Antibody Fv designs against a DsrE family protein

A helical glutamate, with an aspartate beside it, marked the site where the starting antibody Fv met its target, a DsrE family protein. All structures and changes in binding described here were computed, and none was measured.

Target sequence: MSGTADSDVDSLGIVLETADPERAWNAFRLGITALEDGKDVSVFLLGEGVEAEEITDHDEFDVRARMEAFDEAGGQLLACGTCLEIRNSEGSDVCPVSTMSDLLDVVTTSDRVLTIG

Starting design: VH: DVQLQESGPSLVKPSQTLSLTCSVTGDDLEFFVFSWIRKFPGNRLEYMGYVSPDDKQYYNPSLKSRISITRDTSKNQYYLDLNSVTTEDTATYYCANQAGSYWGQGTLVTVSA VL: DIVLTQSPATLSVTPGNSVSLSCRASQSVSNRLHWYQQKSHESPRLLIKFAKQSISGIPSRFSGSGSGTDFTLSINSVETEDFGMYFCQQYRPRGNTFGGGTKLEIK

Predicted complex (target, then binder):
């Protein structure tokens, strides 16, 4: 047994559109679990989702800590550049500024794509 | 931050089992996945495999008949066993996280009589 | 298995000049390709992830480009500390492979 639980799905794309602490936290938790199961995972922060990295020190849903864990587990993390500019924010080394072309690549090359709004 | 250190014998005889330990320290280690990689004389790197937090093993197919990677989470240690070694297994052995951002210093293992 | 072919095997350069190192994959890896530097007696050091994403602490003279099967690491104005081995790695949890490396040496 090669150790893959689902041999038909090797990659997962997650489009995160919310800064809700619990939903964002679970998005990264799913991403980490998928990486640990041997899948490639990309998370693209879109709209309000670009605010997720600002969620720190939350008693139950420390999203920033889960984002860092996702990055350390080898996940790809991308953020909408226009969405950041509208919010007067810059990307970070953990979450670099990205384009709609990058999102299109995630959507068209992932075996499964889901959005969390 | 995370620190990794490989330890084990530097000399192993042919046909024996090579056993190495990766000791890991740092914060939030439960979210990291650690792999074994080796570098042969001549500067070629080979990915060997890893063990997931739920104890699934992912091995390079060329090694899968001889390799075992296990862990002890209470000690934050990850173990490499490579059976039936030959002189072609002489290499510097590294542990690293899957993202490649943290590497141990490497340990040279020589297989010779 | 995905084979990564790096060229040239050895690249001699005078400090101050710029160079490009090639990595070609036997089949598409999308953008899942990373670049490492390894100097003598040191561990590999991640330079670029996901083909072109920068890494904190890595000098800005290092940049990556490409997607699919053809990838390039560019070093603008090579410095003496840049000499050593350079490896590409395709980034798949189940199928990680490394290129054969390019040795960057002083001309």
């Amino acid at each position: 047994m090669s150790g893959t639980a689902d041999s038909d799905v090797d990659s997962l794309g997650i489009v995160l559109e919310t800064a809700d602490p619990e939903r964002a936290w679970n998005a990264f938790r799913l991403g980490i679990t998928a990486l640990e199961d041997g899948k490639d995972v990309s998370v693209f922060l879109l709209g309000e989702g670009v605010e997720a990295e600002e969620i720190t020190d939350h008693d139950e849903f420390d999203v920033r800590a889960r984002m860092e864990a996702f990055d350390e587990a080898g996940g790809q993390l991308l953020a909408c550049g226009t969405c950041l500019e509208i919010r007067n924010s810059e990307g970070s080394d953990v979450c670099p500024v990205s384009t709609m072309s990058d999102l299109l690549d995630v959507v068209t090359t992932s075996d499964r794509v889901l959005t969390i709004g | 931050d995370v620190q990794l250190q490989e330890s084990g014998p530097s000399l192993v005889k042919p046909s024996q089992t090579l056993s190495l330990t990766c000791s890991v320290t740092g914060d939030d280690l439960e979210f990291f996945v650690f792999s074994w990689i080796r570098k042969f004389p001549g500067n070629r790197l080979e990915y060997m495999g890893y063990v997931s937090p739920d104890d699934k093993q992912y091995y390079n197919p060329s090694l899968k008949s001889r390799i075992s990677i296990t862990r002890d989470t209470s000690k934050n240690q990850y173990y490499l066993d490579l059976n039936s070694v030959t002189t072609e297994d002489t290499a510097t052995y590294y542990c690293a996280n899957q993202a490649g951002s943290y590497w141990g210093q490497g340990t040279l293992v020589t297989v010779s009589a | 298995d995905i084979v990564l072919t790096q060229s040239p095997a050895t690249l001699s350069v005078t400090p101050g000049n710029s160079v490009s190192l090639s990595c070609r994959a036997s089949q598409s890896v999308s953008n899942r390709l990373h670049w490492y530097q390894q100097k003598s007696h040191e561990s590999p050091r991640l330079l670029i992830k996901f083909a072109k994403q920068s890494i904190s602490g890595i000098p800005s003279r290092f940049s990556g480009s490409g997607s699919g099967t053809d990838f390039t690491l560019s070093i603008n104005s090579v410095e003496t500390e840049d000499f050593g081995m350079y490896f590409c790695q395709q980034y798949r949890p189940r199928g990680n492979t490394f290129g054969g490396g390019t040795k960057l040496e002083i001309k």

Numbering is sequential along each chain and follows no antibody scheme. The glutamate, target Glu36, and its neighbour Asp37 faced CDR-H2. CDR-H3 lay near target Glu72, while the light chain reached Asp40, Asp71 and Gln76. Each design was compared with the parent sequence, meaning the best one up to that point.

Heavy-chain Ser52→His + Ala99→Ser was inferior to the starting design by the score. In CDR-H2, histidine rested against target Glu36, which serine had only grazed. In CDR-H3, Ser99 hydrogen-bonded to target Glu72 in place of alanine's close contact. The Fv moved and formed light-chain salt bridges to target Asp40 and Asp102, but heavy-chain Pro53 left Glu36. The contacts gave no clear reason for the decline.

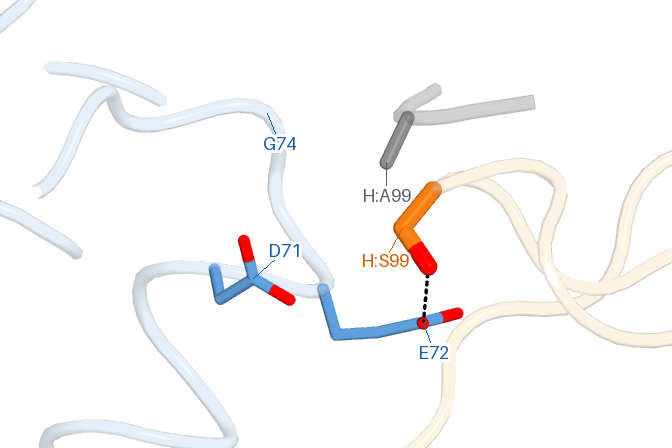
Heavy-chain Ala99→Ser with target Asp71, Glu72 and Gly74, showing the old side chain in gray, the new one in orange and the target residues in blue. Throughout, dashed lines are the polar contacts of just the one model drawn; a bond that most other predictions lack is treated as absent in the text.

Heavy-chain Ala99→Pro + light-chain Phe50→Trp came out behind in the prediction. Proline lay against target Gly74 instead of Glu72. In CDR-L2, phenylalanine had covered target Gly75 and Gln76, whereas tryptophan kept only Gln76. Either the constrained backbone or the larger ring could have spoiled the fit.

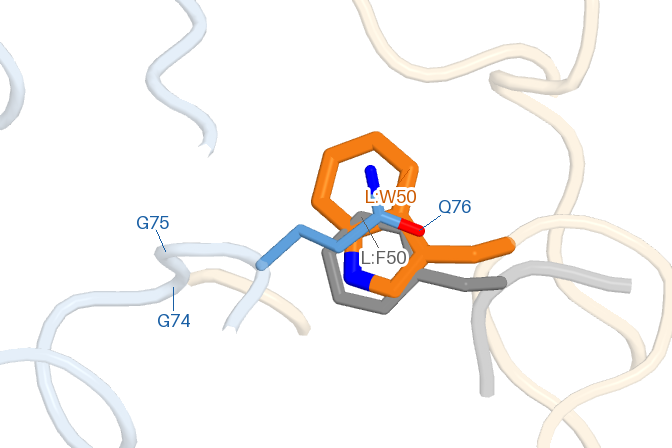
Light-chain Phe50→Trp with target Gly74, Gly75 and Gln76.

Heavy-chain Pro53→Ser was predicted to be helpful. Proline, which has no backbone NH, had simply leaned on target Glu36. Serine hydrogen-bonded to it through both backbone and side chain, and supplying donors to this acid was the likely benefit. As the Fv resettled, heavy-chain Gln98 met target Ala73, and Ala99 formed a main-chain hydrogen bond with target Glu72. Heavy-chain Lys56 and Tyr58 each gave up a polar contact with target Asp37. This design became the parent sequence.

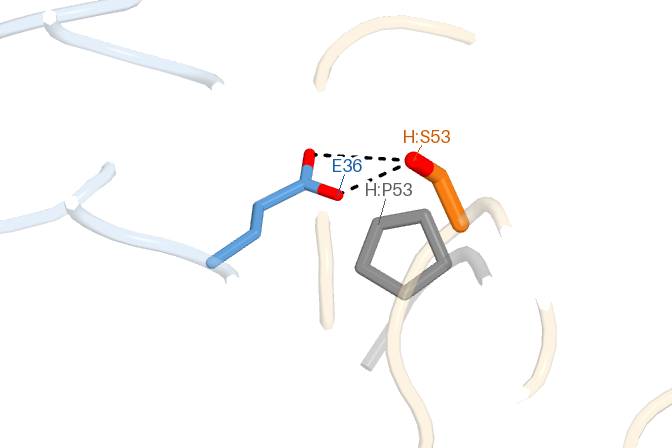
Heavy-chain Pro53→Ser with target Glu36.

For heavy-chain Ser52→Thr + light-chain Tyr91→Ser, the predicted effect was negative. Threonine made fuller contact with target Glu36. In CDR-L3, however, the tyrosine had lain against target Gly74, and serine only brushed Asp40. Light-chain Arg92 traded its contacts with target Leu35 and Gly38 for a salt bridge to Asp40. Losing a ring over glycine, which leaves the backbone accessible, was a plausible cost, though it was not tested alone.

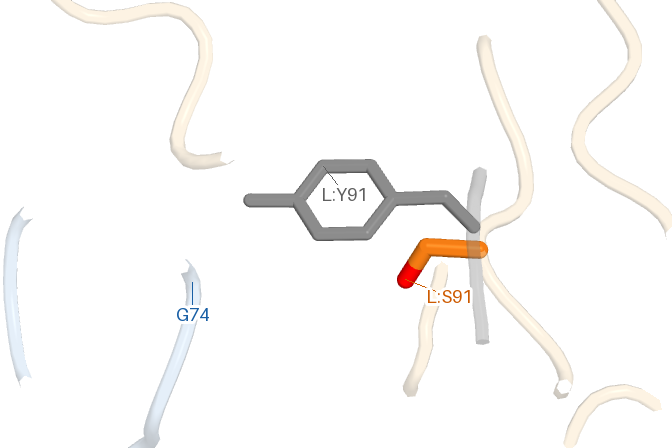
Light-chain Tyr91→Ser with target Gly74.

Heavy-chain Gln98→Lys was predicted to be very harmful. The CDR-H3 glutamine had fitted against target Ala73, while lysine only skimmed Leu35, Gly38, Lys39 and Ala73. The bond from heavy-chain Ala99 to target Glu72 disappeared, as did light-chain Tyr91's contact with Gly74. A long, positive side chain probably suited neither the nonpolar surface nor the nearby target lysine.

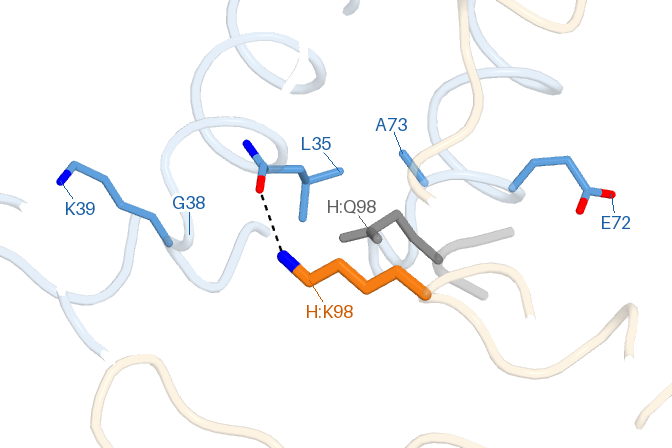
Heavy-chain Gln98→Lys with target Leu35, Gly38, Lys39, Glu72 and Ala73.

Light-chain Asn96→Ser was inferior by the score. Neither residue kept a lasting contact with the target, yet light-chain Arg92 lost its hold on target Leu35 and Gly38, and Pro93 moved onto Gly38. This suggested that the asparagine helped to shape CDR-L3.

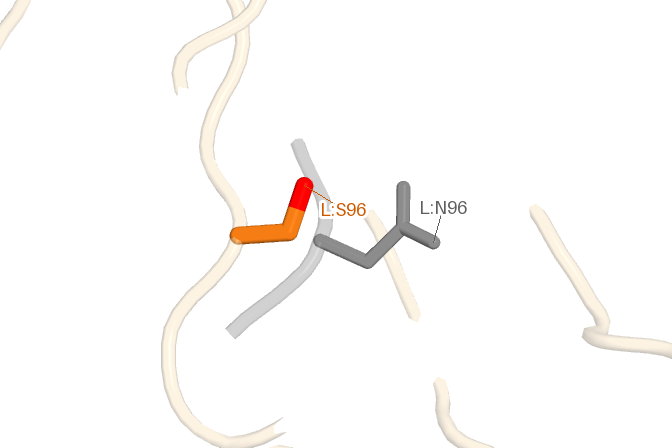
Light-chain Asn96→Ser, with no target residue near enough to be drawn.

Heavy-chain Ser53→Arg + Tyr58→Trp came out ahead in the prediction. Arginine kept the backbone hydrogen bond to target Glu36, but lost serine's side-chain bond and sat near the like-charged target Arg66. Tyrosine had touched target Glu36 and hydrogen-bonded to Asp37, whereas tryptophan made no consistent contact.

The gain may therefore have come from the surroundings. Heavy-chain Tyr50 acquired a hydrogen bond to the backbone of target Gly38, and Phe32 in CDR-H1 moved from target Glu72 onto Ile32 and Glu36, while Phe31 left Arg66 and Ala69. Both substitutions were carried forward as the new parent sequence.

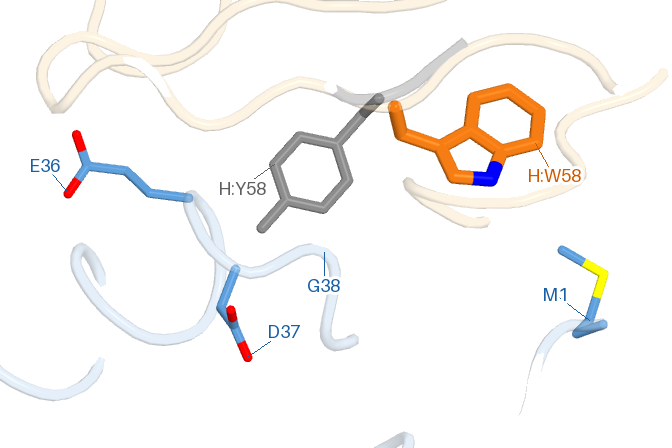
Heavy-chain Tyr58→Trp with target Met1, Glu36, Asp37 and Gly38.

Heavy-chain Gln98→Lys + light-chain Ser30→His fell far behind in the prediction. Histidine in CDR-L1 made firmer contact with target Thr109 than serine had. Lysine again gave up glutamine's fit against target Ala73, and heavy-chain Phe32 left target Ile32, Glu36 and Ala69. Given its earlier result alone, lysine was the likelier cause.

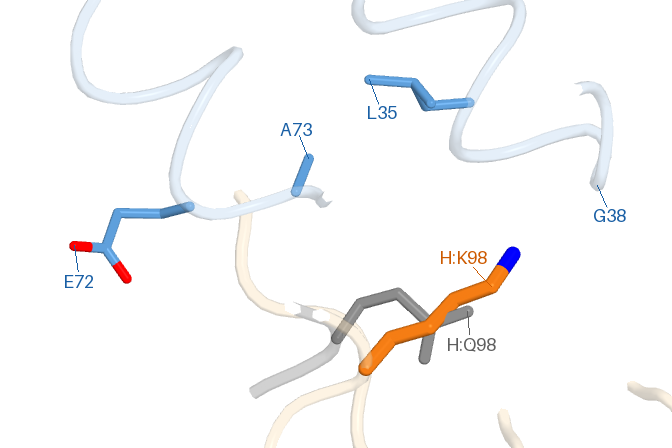
Heavy-chain Gln98→Lys with target Leu35, Gly38, Glu72 and Ala73.

Light-chain Ser56→Asn was predicted to be harmless, with no clear benefit. Both small polar residues lay against target Asp93 and hydrogen-bonded to it, so they appeared interchangeable at this CDR-L2 position. A salt bridge also appeared between heavy-chain Glu30 and target Arg66. The parent sequence was retained.

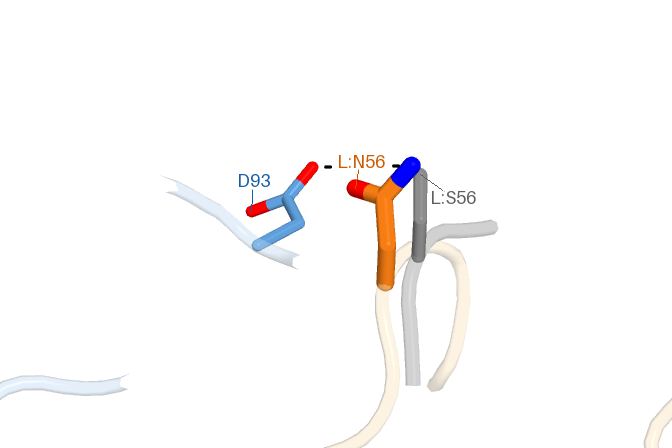
Light-chain Ser56→Asn with target Asp93.

Heavy-chain Val33→Phe had a strongly negative predicted effect. The CDR-H1 valine had nestled against target Glu36 and Ala73, while phenylalanine touched Leu35 and Glu36. Heavy-chain Tyr50 lost its hydrogen bonds to the backbone of target Glu36 and Gly38. The ring was probably too bulky to let that tyrosine stay in place.

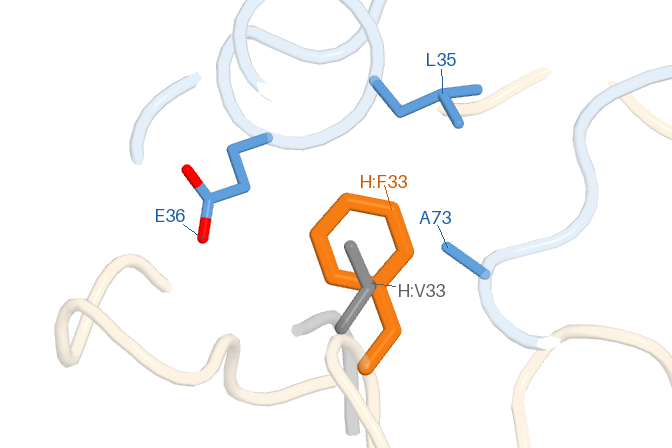
Heavy-chain Val33→Phe with target Leu35, Glu36 and Ala73.

Heavy-chain Asp54→Glu was far inferior by the score. Despite their shared charge, the aspartate had sat against target Glu36 and hydrogen-bonded to it through the backbone. Glutamate kept only the proximity of like charges, and heavy-chain Phe32 slid back to target Glu72. One extra methylene apparently upset the arrangement that had made an acid tolerable here.

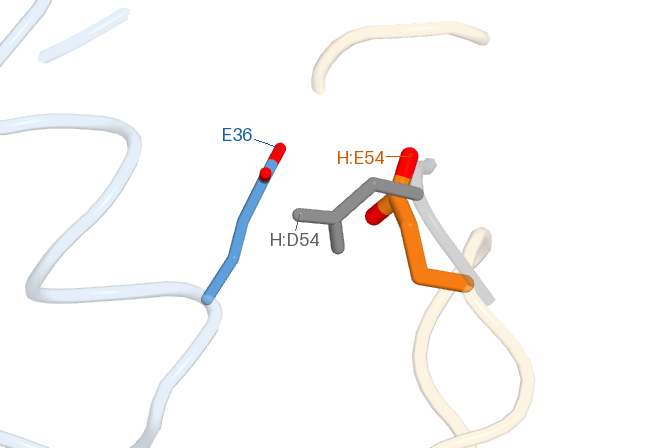
Heavy-chain Asp54→Glu with target Glu36.

Heavy-chain Val33→Phe + Arg53→Ser came out well behind in the prediction. Phenylalanine kept valine's partners, target Glu36 and Ala73, but heavy-chain Tyr50 again lost both backbone bonds. Serine made no stable contact where arginine had bonded to Glu36. Because Phe33 was already very costly alone, this said little about the value of arginine.

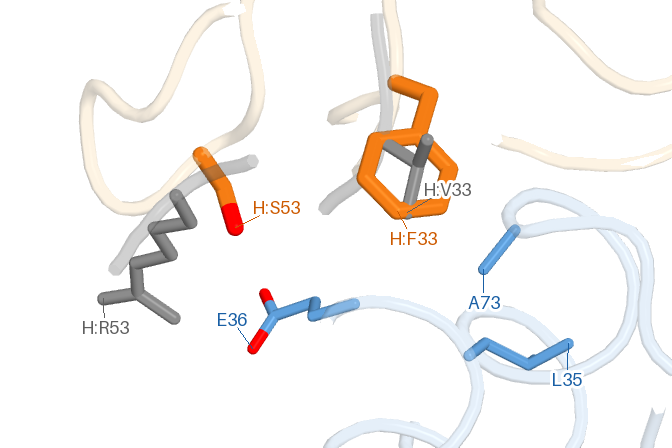
Heavy-chain Val33→Phe + Arg53→Ser with target Leu35, Glu36 and Ala73.

The predicted effect of heavy-chain Trp58→Tyr was strongly negative. Tyrosine restored hydrogen bonds to target Asp37 where tryptophan had made no regular contact. However, the Fv shifted, and heavy-chain Phe32 abandoned target Ile32, Glu36 and Ala69 for Glu72. This single reversal showed that Trp58 mattered in the model, perhaps by favoring a better overall placement than tyrosine's bonds allowed.

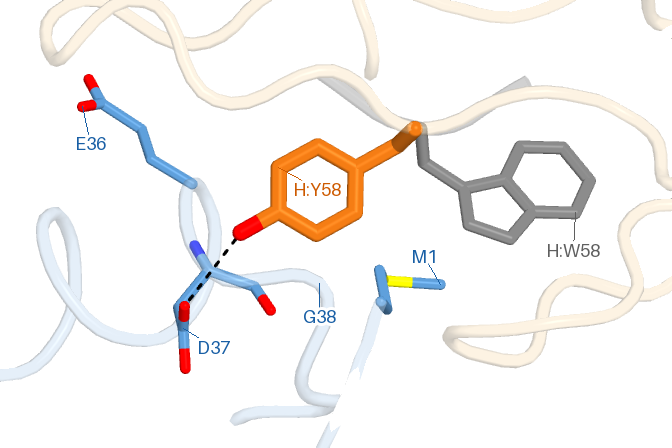
Heavy-chain Trp58→Tyr with target Met1, Glu36, Asp37 and Gly38.

Heavy-chain Val33→Phe + Ser52→Thr was predicted to be harmful. Phenylalanine added target Leu35 to valine's contacts, and threonine added a hydrogen bond to target Glu36. Once more, heavy-chain Tyr50 lost its bonds to the target backbone. The decline was smaller than with Phe33 alone, so threonine may have partly compensated.

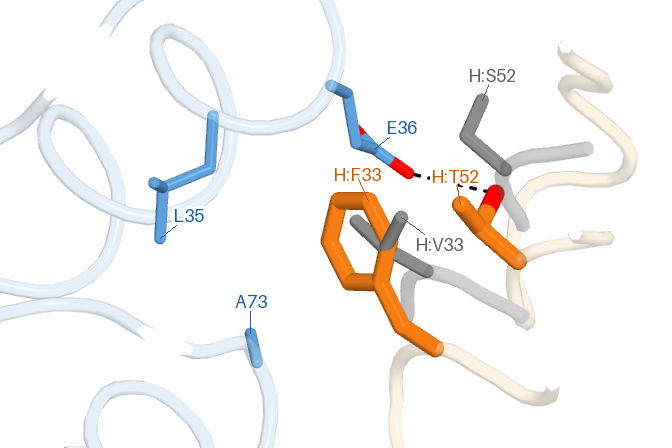
Heavy-chain Val33→Phe + Ser52→Thr with target Leu35, Glu36 and Ala73.

By the score, heavy-chain Ser52→Asp was greatly inferior. Serine had lain against target Glu36, while aspartate found no lasting partner. The Fv changed position, taking heavy-chain Phe32 off target Ile32, Glu36 and Ala69. Repulsion was the likely reason, since another carboxylate had been placed beside target Glu36 and heavy-chain Asp54.

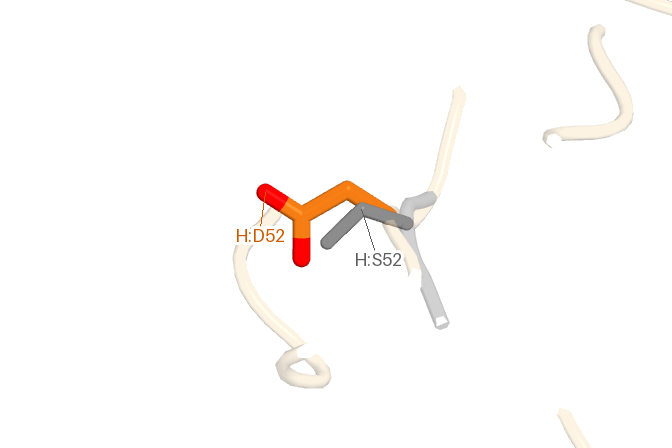
Heavy-chain Ser52→Asp, with the old binder laid onto the new pose and no target residue near enough to be drawn.

Heavy-chain Trp58→Tyr + Gln98→Lys was predicted to be very harmful. Tyrosine touched target Ala5, while lysine exchanged glutamine's contact with Ala73 for glancing ones with Gly38 and Lys39. The Fv shifted and heavy-chain Phe32 returned to target Glu72. A new salt bridge from heavy-chain Arg53 to target Glu36 did not offset two substitutions that had each been costly alone.

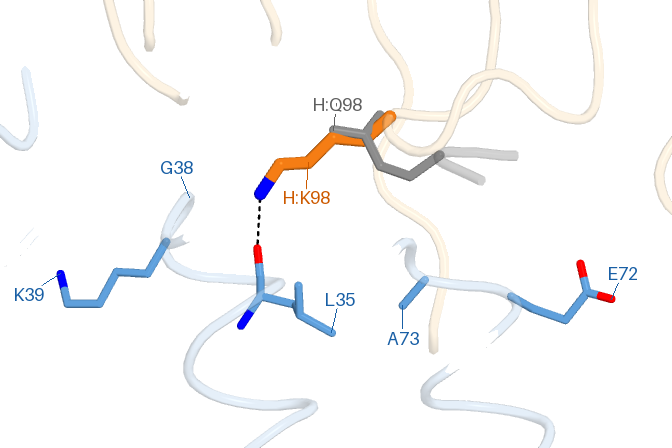
Heavy-chain Gln98→Lys with target Leu35, Gly38, Lys39, Glu72 and Ala73.

The best design overall carried heavy-chain Pro53→Arg + Tyr58→Trp, with position 53 reached by way of serine. It was far superior to the start in predicted binding, and its interface was modelled with confidence.

Final design: VH: DVQLQESGPSLVKPSQTLSLTCSVTGDDLEFFVFSWIRKFPGNRLEYMGYVSRDDKQWYNPSLKSRISITRDTSKNQYYLDLNSVTTEDTATYYCANQAGSYWGQGTLVTVSA VL: DIVLTQSPATLSVTPGNSVSLSCRASQSVSNRLHWYQQKSHESPRLLIKFAKQSISGIPSRFSGSGSGTDFTLSINSVETEDFGMYFCQQYRPRGNTFGGGTKLEIK

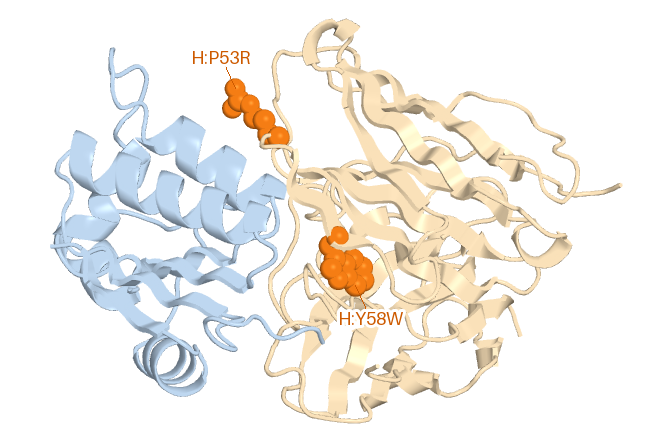
The whole final complex, with the target in pale blue, the binder in pale orange and the side chains that differ from the start as orange spheres.

The predictions favored a binder built closely around target Glu36. On the heavy chain, that meant a backbone donor at position 53, a small neutral residue at 52 and the short aspartate at 54. Compact Val33 left room for Tyr50 to bond to the backbone of target Glu36 and Gly38, and Phe32 covered Ile32 and Ala69. Tryptophan was preferred to tyrosine at 58, despite having no steady target contact. Neutral Gln98 and small Ala99 fitted target Ala73 and Glu72.

On the light chain, the favored design kept Phe50 and Tyr91 over the target's Gly74 to Gln76 stretch, Asn96 in CDR-L3, and serine at 56, where asparagine did about as well. Basic residues met the surrounding target acids: heavy-chain Lys56 paired with Asp37, and light-chain Arg32, Lys49 and Lys52 with Asp40, Asp71 and Asp102. The predictions most strongly disfavored, all on the heavy chain, phenylalanine at 33, aspartate at 52, glutamate at 54, a return to tyrosine at 58 and lysine at 98. They also argued against adding a local contact at the expense of those made by heavy-chain Phe32 and Tyr50.